# Fitting a nanobody to a DUF2750 protein

A surface that mixes aromatic rings, charged side chains and exposed loop backbone asks two things of a binder: it has to cover the greasy patches without stranding polar groups that would otherwise bond to water. That was the problem posed by this site on a DUF2750 domain-containing protein from Microbacteriaceae. All structures and binding effects described here were predicted by computer, and none was measured.

Target sequence: MKSLKIDLEVEDPNEPPAIDVHYEWTQFALWMSGKYGYGNLDGHEIGLSAELVQDLCEWGDRADAVFPADDPASFELSDGFLQEGYELAQRVRAELPAEWVVTAWNPVLGSNVELSLES

Starting nanobody: QVQLVETGGGLVQPGGSLRLSCTASGFKFSFYGMHWVRQAPGKGLEWLSSIGYDSGTTSYADSVKGRFTISRDNAKNTLYLQMNSLQPDDTAVYFCARLMIYGSRAYLDYWGQGTQVTVSS

Predicted complex (target, then binder):
């Protein structure tokens, strides 16, 4: 089971709190920065619903299970996996207050983007 | 400046042991998982072992499982690889690295100069 990592030392209290939804091997999917500190989080710490936290963890665990430990240069996430991540990031955006900046990789655009609250 | 420095390589006889160290600076080492990779002469990079940021998760390639042990000391910003039962085909340059995924693919975004391990009688 992955362990949480949070550093509450705040470098710039004027920066908005931010979450990047991003897969990394053996890490939680949420990367916090800004005025509430820095961390790699499962999402309970910032008030996400238990269902969303579970779905984020399961998303990351599926990629961890197929990570090619003896050939990391061959690792490539499918467009489908990245699309699921983007949809999870939309749920994160919807659950967090407007002050938060939420970013994720958009596989259609091929870039990291900031998500908006538009519905 | 980001810096990763590997030490502890050398010449060892078959069946011997070595312990590699990697000292990190210039980034928040204790936040990130770290990895050992090696490159044998004329070969590509081979991923050997990985450790989560708090040592809670480790993984090993089949080629080294049972013989190599990854560990870290976050207070010293240092990553370790204990290598036992070394064989001639373990001869390689060994690197510590941080791997990050950008888009769909993995990259070694920080890595060191490497340390040479030679296993020969």
């Amino acid at each position: 089971m992955k362990s949480l990592k949070i550093d509450l030392e705040v470098e710039d209290p004027n920066e908005p709190p931010a979450i990047d939804v991003h897969y990394e091997w053996t890490q939680f999917a949420l990367w916090m920065s800004g005025k509430y500190g820095y961390g790699n989080l499962d999402g309970h710490e910032i008030g996400l619903s238990a269902e969303l936290v579970q779905d984020l963890c399961e998303w990351g665990d599926r990629a961890d299970a197929v990570f090619p430990a003896d050939d990391p240069a061959s690792f490539e996430l499918s467009d489908g996996f990245l699309q699921e991540g983007y949809e999870l990031a939309q749920r994160v955006r919807a659950e967090l207050p407007a002050e938060w900046v939420v970013t994720a990789w958009n596989p259609v655009l091929g870039s990291n983007v900031e998500l908006s609250l538009e519905s | 400046q980001v810096q990763l420095v590997e030490t502890g390589g050398g010449l060892v006889q078959p069946g011997g042991s070595l312990r590699l160290s990697c000292t990190a600076s210039g980034f928040k080492f204790s936040f990130y998982g770290m990895h050992w990779v090696r490159q044998a002469p004329g070969k590509g990079l081979e991923w050997l072992s990985s450790i989560g940021y708090d040592s809670g998760t480790t993984s090993y390639a089949d080629s080294v499982k049972g013989r190599f042990t990854i560990s870290r000391d976050n207070a010293k910003n240092t990553l370790y690889l204990q290598m036992n039962s070394l064989q001639p085909d373990d001869t390689a340059v060994y690197f510590c690295a941080r791997l990050m995924i950008y888009g769909s693919r993995a990259y070694l975004d920080y890595w060191g100069q490497g340390t040479q391990v030679t296993v020969s009688s």

Residues are numbered sequentially along each chain, without an antibody numbering scheme. In the starting model, the nanobody's first two binding loops, CDR1 and CDR2, met the target's strands around Lys5 and Trp31 and its loop around Trp25. CDR3 reached from target Tyr23 to Leu77. Each trial made substitutions in the incumbent, the best design so far, and was judged against it.

Trial 1. S50N+G52L+S104D changed binder Ser50, which lay against target Trp25, Gly52, which grazed target Thr26, and Ser104, which shared a backbone hydrogen bond with target Leu77. The set was predicted to be harmless but no improvement, so the incumbent stayed. Asn50 and Asp104 kept the old contacts, while Leu52 took over from binder Thr57 against target Thr26. The changes may have done little more than trade one contact for another.

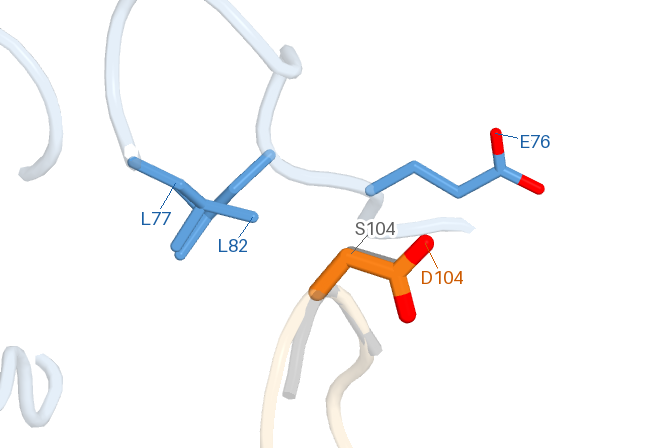
S104D beside target Glu76, Leu77 and Leu82, with the old side chain gray, the new one orange and target residues blue. In every panel, a dashed line is a polar contact in that particular model; the text goes by what most predictions agree on, which may be fewer bonds.

Trial 2. Y32I+G103F replaced binder Tyr32, which rested on target Trp31, and Gly103, which lightly brushed target Leu77, Leu82 and Trp105. Predicted affinity fell sharply, and the nanobody could no longer be placed reliably on the target. Losing an aromatic contact or crowding CDR3 could each have been responsible.

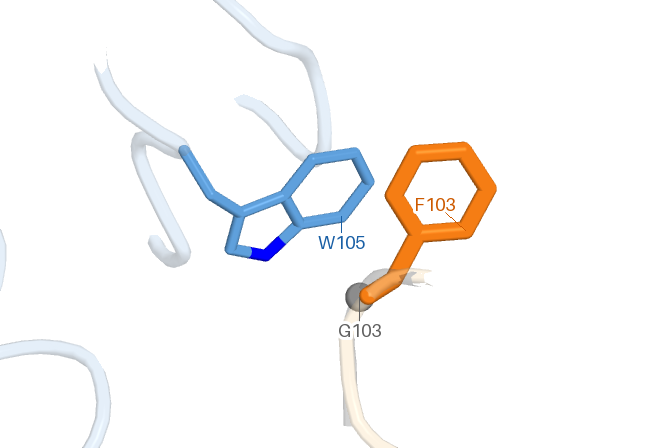
G103F shown with target Trp105.

Trial 3. F31N exchanged a CDR1 ring that touched target Lys5, Asp7, Tyr38 and Gly39 for a small amide. The predicted effect was negative. Binder Asn31 contacted target Trp31 but none of the former partners. A broad nonpolar ring probably covered this patch, including the hydrocarbon stem of the lysine, better than a short polar group could.

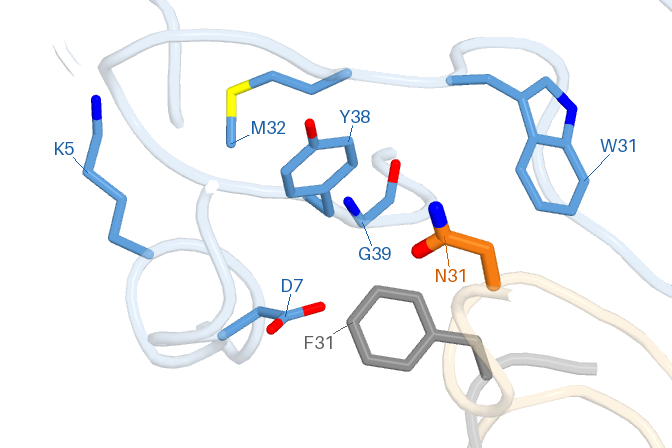
F31N among target Lys5, Asp7, Trp31 and Tyr38.

Trial 4. F31I+Y53F+L99G altered the same Phe31 along with binder Tyr53, which hydrogen-bonded to the backbone of target Ser3 and Lys5, and binder Leu99, which leaned on target Pro72. The combination was predicted to be very harmful, and no dependable binding arrangement emerged. Removing a ring, a hydroxyl and a hydrophobic side chain together plausibly loosened all three loops.

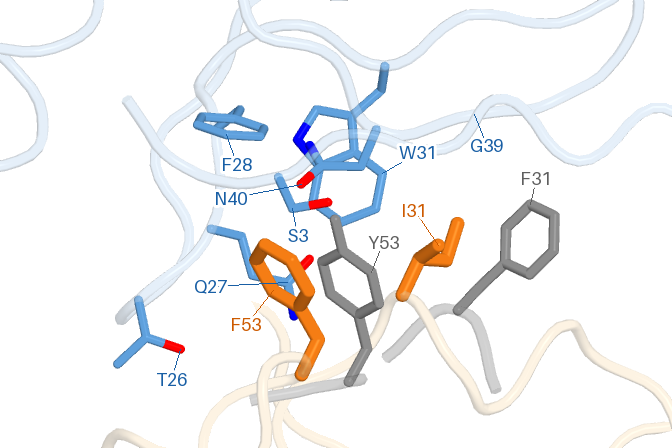
Y53F and F31I near target Ser3, Gln27 and Trp31.

Trial 5. G52L+S104L put leucines in place of binder Gly52, at the edge of target Thr26, and Ser104, against target Leu77. Predicted affinity dropped steeply, leaving no trustworthy model of the complex. Because Leu52 had been tolerated in trial 1, suspicion fell on Leu104, although that earlier design also carried Asn50, which may have mattered.

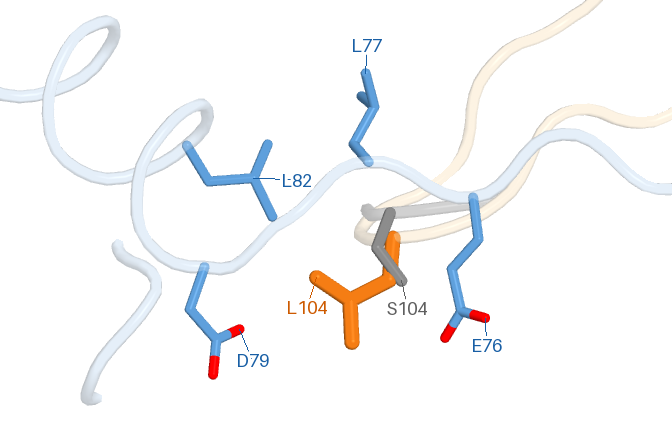
S104L with target Glu76, Leu77, Asp79 and Leu82.

Trial 6. S30G+I101P+G103P changed binder Ser30, just within reach of target Lys5, the lightly engaged Gly103, and Ile101. That isoleucine lay against target Tyr23, Glu24 and Phe75, and its backbone hydrogen-bonded to target His22 and Glu24. The predicted effect was strongly negative, and the binding geometry became uncertain. Proline restricts the backbone and lacks an amide hydrogen, so this pair of prolines may have distorted CDR3 or broken its bonding at position 101.

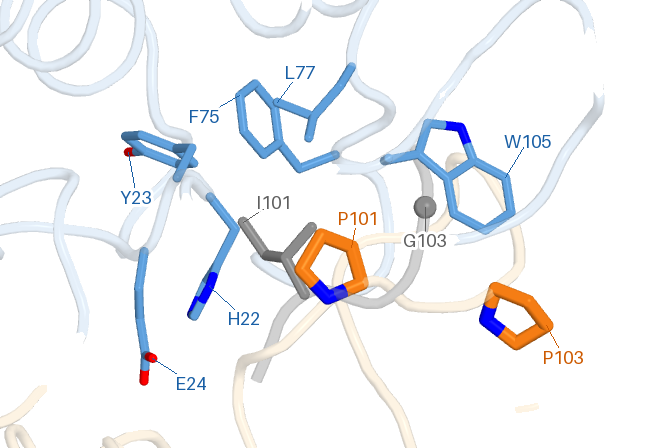
I101P and G103P near target His22, Glu24, Phe75 and Trp105.

Trial 7. S30Y+H35Y placed tyrosines at binder Ser30, near target Lys5, and His35, which touched target Trp25. Predicted affinity rose, and the pair was carried forward. Tyr30 settled against target Lys5, while Tyr35 contacted target Ala69 and Pro72 and hydrogen-bonded to the Ala69 backbone. Tyrosine's reach and polar tip seemed suited to that loop, though the trial could not divide the credit between the substitutions.

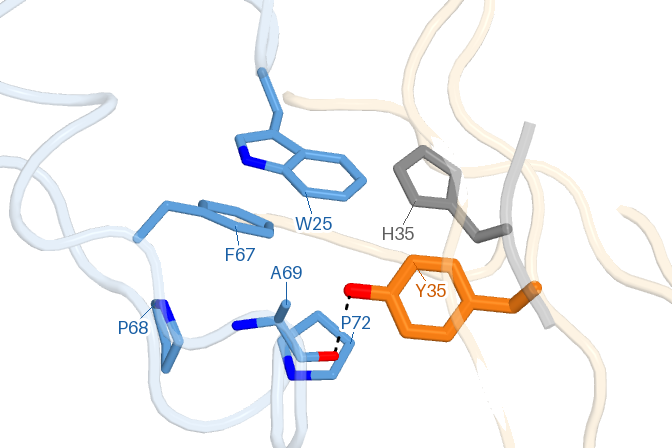
H35Y beside target Trp25, Ala69 and Pro72.

Trial 8. K28W+Y35L replaced the new Tyr35 and binder Lys28, which in the incumbent touched target Tyr38 and formed salt bridges with target Asp7 and Glu9. This pair was predicted to be harmful. Trp28 merely rested on target Asp7, and Leu35 kept target Pro72 but lost Ala69. Nonpolar contact apparently made a poor replacement for charge pairing and a hydrogen bond.

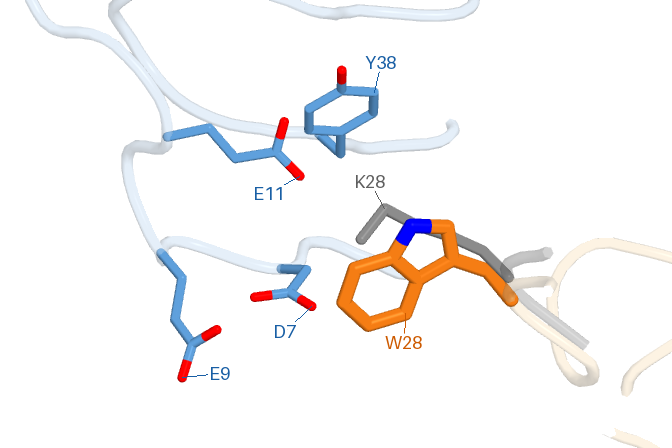
K28W with target Asp7, Glu9 and Tyr38.

Trial 9. G52N added a side chain where binder Gly52 had only skimmed target Trp25 and Thr26. The substitution was predicted to be helpful and joined the incumbent. Asn52 fitted against both residues and hydrogen-bonded to Thr26, and binder Asp54 gained a bond to target Ser3. A compact amide likely filled the space while satisfying the threonine, outweighing some contacts lost nearby.

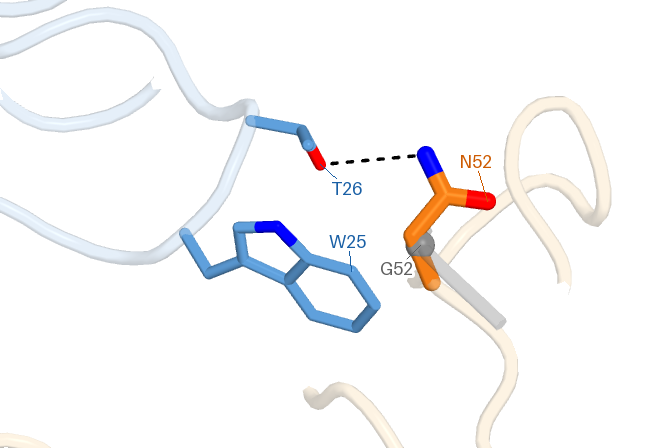
G52N next to target Trp25 and Thr26.

Trial 10. D54N+T57K+S104G changed binder Asp54, bonded to target Ser3, Thr57, now against target Trp25, and Ser104, still paired with target Leu77. Predicted affinity held about level, and the incumbent was retained. Asn54 lost the hydrogen bond, Lys57 touched target Thr26, and Gly104 preserved the backbone link to Leu77. That link evidently needed no side chain.

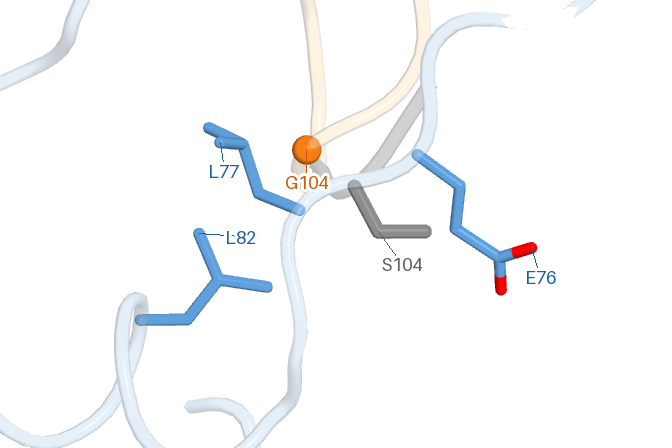
S104G alongside target Glu76, Leu77 and Leu82.

Trial 11. Y30S+F31N+I101F removed binder Tyr30 from target Lys5, Phe31 from target Lys5 and Trp31, and Ile101 from target Tyr23 and Glu24. Predicted affinity fell. Ser30 made no lasting contact and Asn31 lost Lys5, although Phe101 reached additionally to target Phe67, Phe75 and Leu77. Given trial 3, the CDR1 losses could have masked a useful change in CDR3.

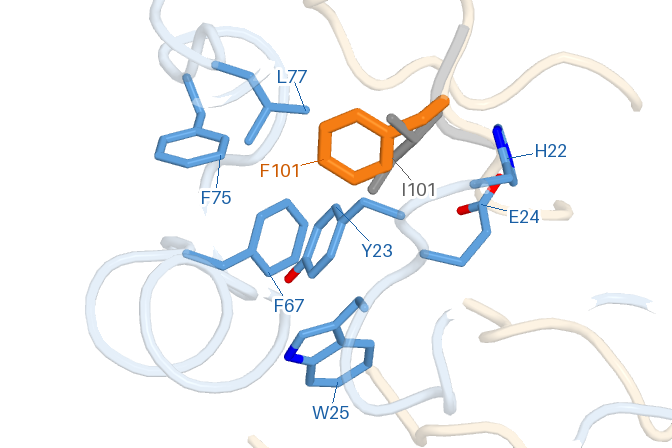
I101F among target Tyr23, Glu24, Phe67, Phe75 and Leu77.

Trial 12. K28M+N52Y+M100R replaced binder Lys28, salt-bridged to target Asp7, Asn52, bonded to target Thr26, and Met100, which hardly met target Glu24. A large negative effect was predicted. Arg100 formed a salt bridge with Glu24, but Met28 and Tyr52 touched their target neighbors without the former polar bonds. The new charge pair presumably could not offset those losses or the added bulk at position 52.

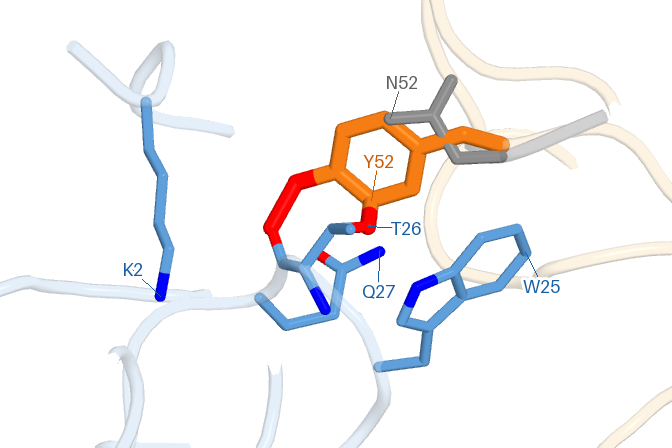
N52Y near target Trp25, Thr26 and Gln27.

Trial 13. F31I+L99I+S104A altered binder Phe31, on target Lys5 and Trp31, Leu99, on target Trp25 and Phe67, and Ser104, on target Leu77. Together they were predicted to be severely harmful. Ile31 kept its partners and Ala104 kept only the backbone bond, while Ile99 shifted to target Pro72 and binder Tyr35 lost its hold on target Ala69. Isoleucine branches closer to the backbone than leucine, which may have disturbed this region, but no single cause was isolated.

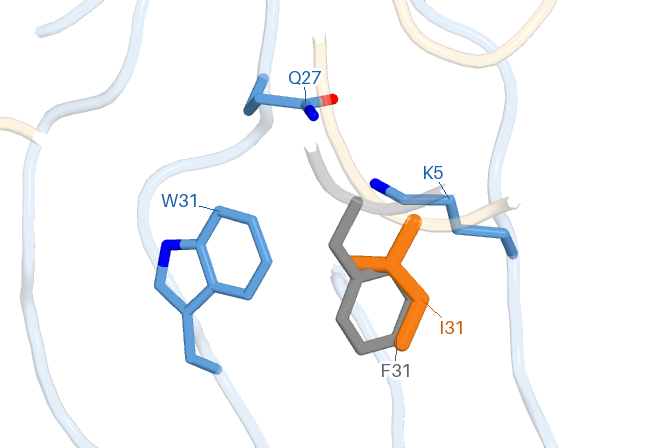
F31I with target Lys5, Gln27 and Trp31.

Trial 14. N52I+Y53N changed adjacent CDR2 residues: Asn52, bonded to target Thr26, and Tyr53, which bonded to the backbone of target Ser3 and lay across Lys5 and Gln27. Predicted affinity fell a long way. Ile52 touched target Trp25 and Thr26 without a hydrogen bond, and Asn53 offered only a bond to target Gln27. Both the lost amide and the lost ring probably contributed.

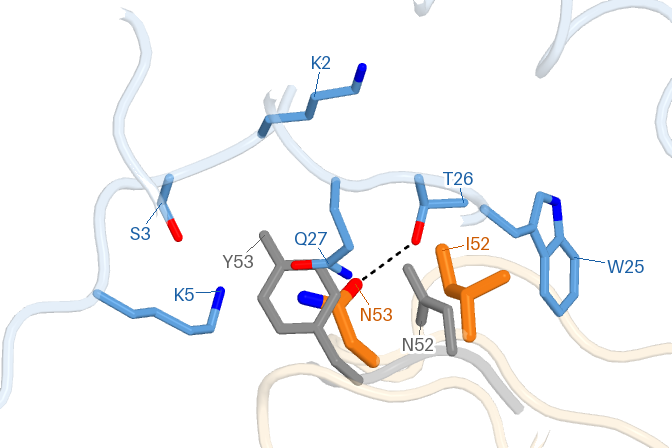
Y53N and N52I beside target Ser3, Lys5, Trp25, Thr26 and Gln27.

Trial 15. Y30S+G33S+Y35H reverted binder Tyr30, on target Lys5, and Tyr35, on target Ala69 and Pro72, and enlarged Gly33, at the fringe of target Trp25. The predicted effect was roughly neutral, so the incumbent stood. The tyrosine contacts largely vanished, but Ser33 met target Trp25 and binder Tyr32 hydrogen-bonded to target Tyr38. These gains may have compensated, suggesting that CDR1 had more than one workable arrangement.

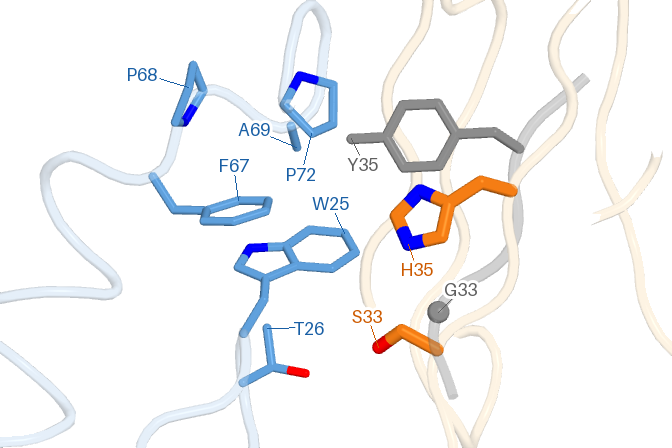
Y35H and G33S near target Trp25, Ala69 and Pro72.

Trial 16. I101F+G103P+S104G changed binder Ile101, against target Tyr23 and Glu24, Gly103, loosely beside target Trp105, and Ser104, paired with target Leu77. The predicted effect was positive, making this the incumbent. Phe101 lost the backbone bond to target Glu24 but nestled among target Tyr23, Trp25, Phe67 and Phe75. Pro103 rested on target Trp105, and Gly104 kept the Leu77 backbone bond. Fuller coverage of the aromatic cluster was a likely reason, and the result suggested that Pro103 alone did not explain trial 6.

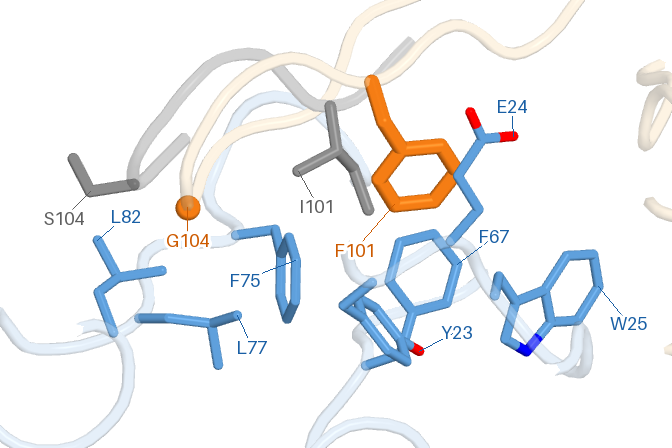
I101F and S104G with target Tyr23, Trp25, Phe67, Phe75 and Leu77.

Trial 17. N52W put an indole in place of binder Asn52, which touched target Trp25 and hydrogen-bonded to Thr26. Predicted affinity plunged. Trp52 contacted both residues without the bond, and binder Leu99 lost contact with target Trp25. The large ring probably disrupted neighboring packing as well as removing a polar partner.

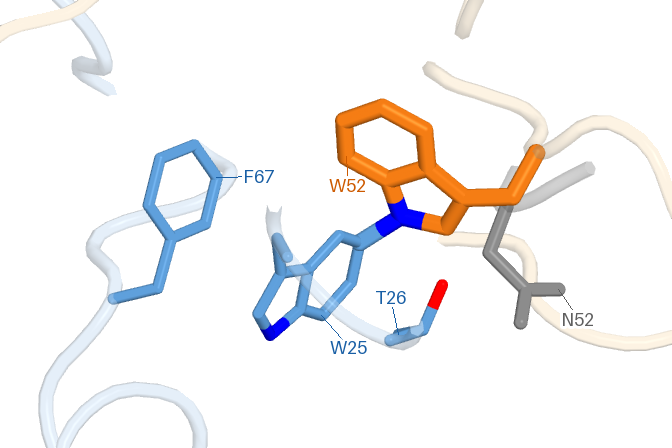
N52W beside target Trp25, Thr26 and Phe67.

The best design overall came from trial 16 and carried S30Y+H35Y+G52N+I101F+G103P+S104G. Its predicted binding was far better than that of the starting nanobody, and its interface was modelled with confidence.

Final nanobody: QVQLVETGGGLVQPGGSLRLSCTASGFKFYFYGMYWVRQAPGKGLEWLSSINYDSGTTSYADSVKGRFTISRDNAKNTLYLQMNSLQPDDTAVYFCARLMFYPGRAYLDYWGQGTQVTVSS

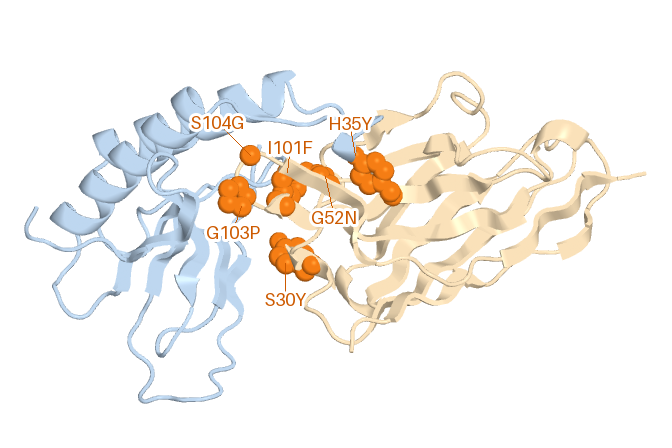
The whole final complex, with the target pale blue, the binder pale orange and side chains that differ from the start as orange spheres.

Against this target, the predictions favored rings and hydrophobic side chains over the nonpolar patches. Binder Phe31 and Tyr53 covered the area around target Lys5, while Leu99 and Phe101 engaged the cluster around target Trp25 and Phe67. Phe101 was favored as part of a set with Pro103, on target Trp105, and Gly104, whose backbone bonded to target Leu77. Binder Tyr30 and Tyr35 were favored as a pair, although the original residues did about as well when accompanied by Ser33.

The predictions also favored polar partners of the right size. The clearest was binder Asn52, a compact hydrogen-bonding partner for target Thr26. Binder Lys28 and Arg105 supplied positive charges opposite target Asp7 and Glu76, though Arg105 was never varied. The plainest things to avoid in the binder were asparagine at 31 and tryptophan at 52. Combined substitutions also argued, less directly, against removing the charge at 28, replacing Tyr53 or Leu99, and placing proline at 101, phenylalanine at 103 or leucine at 104.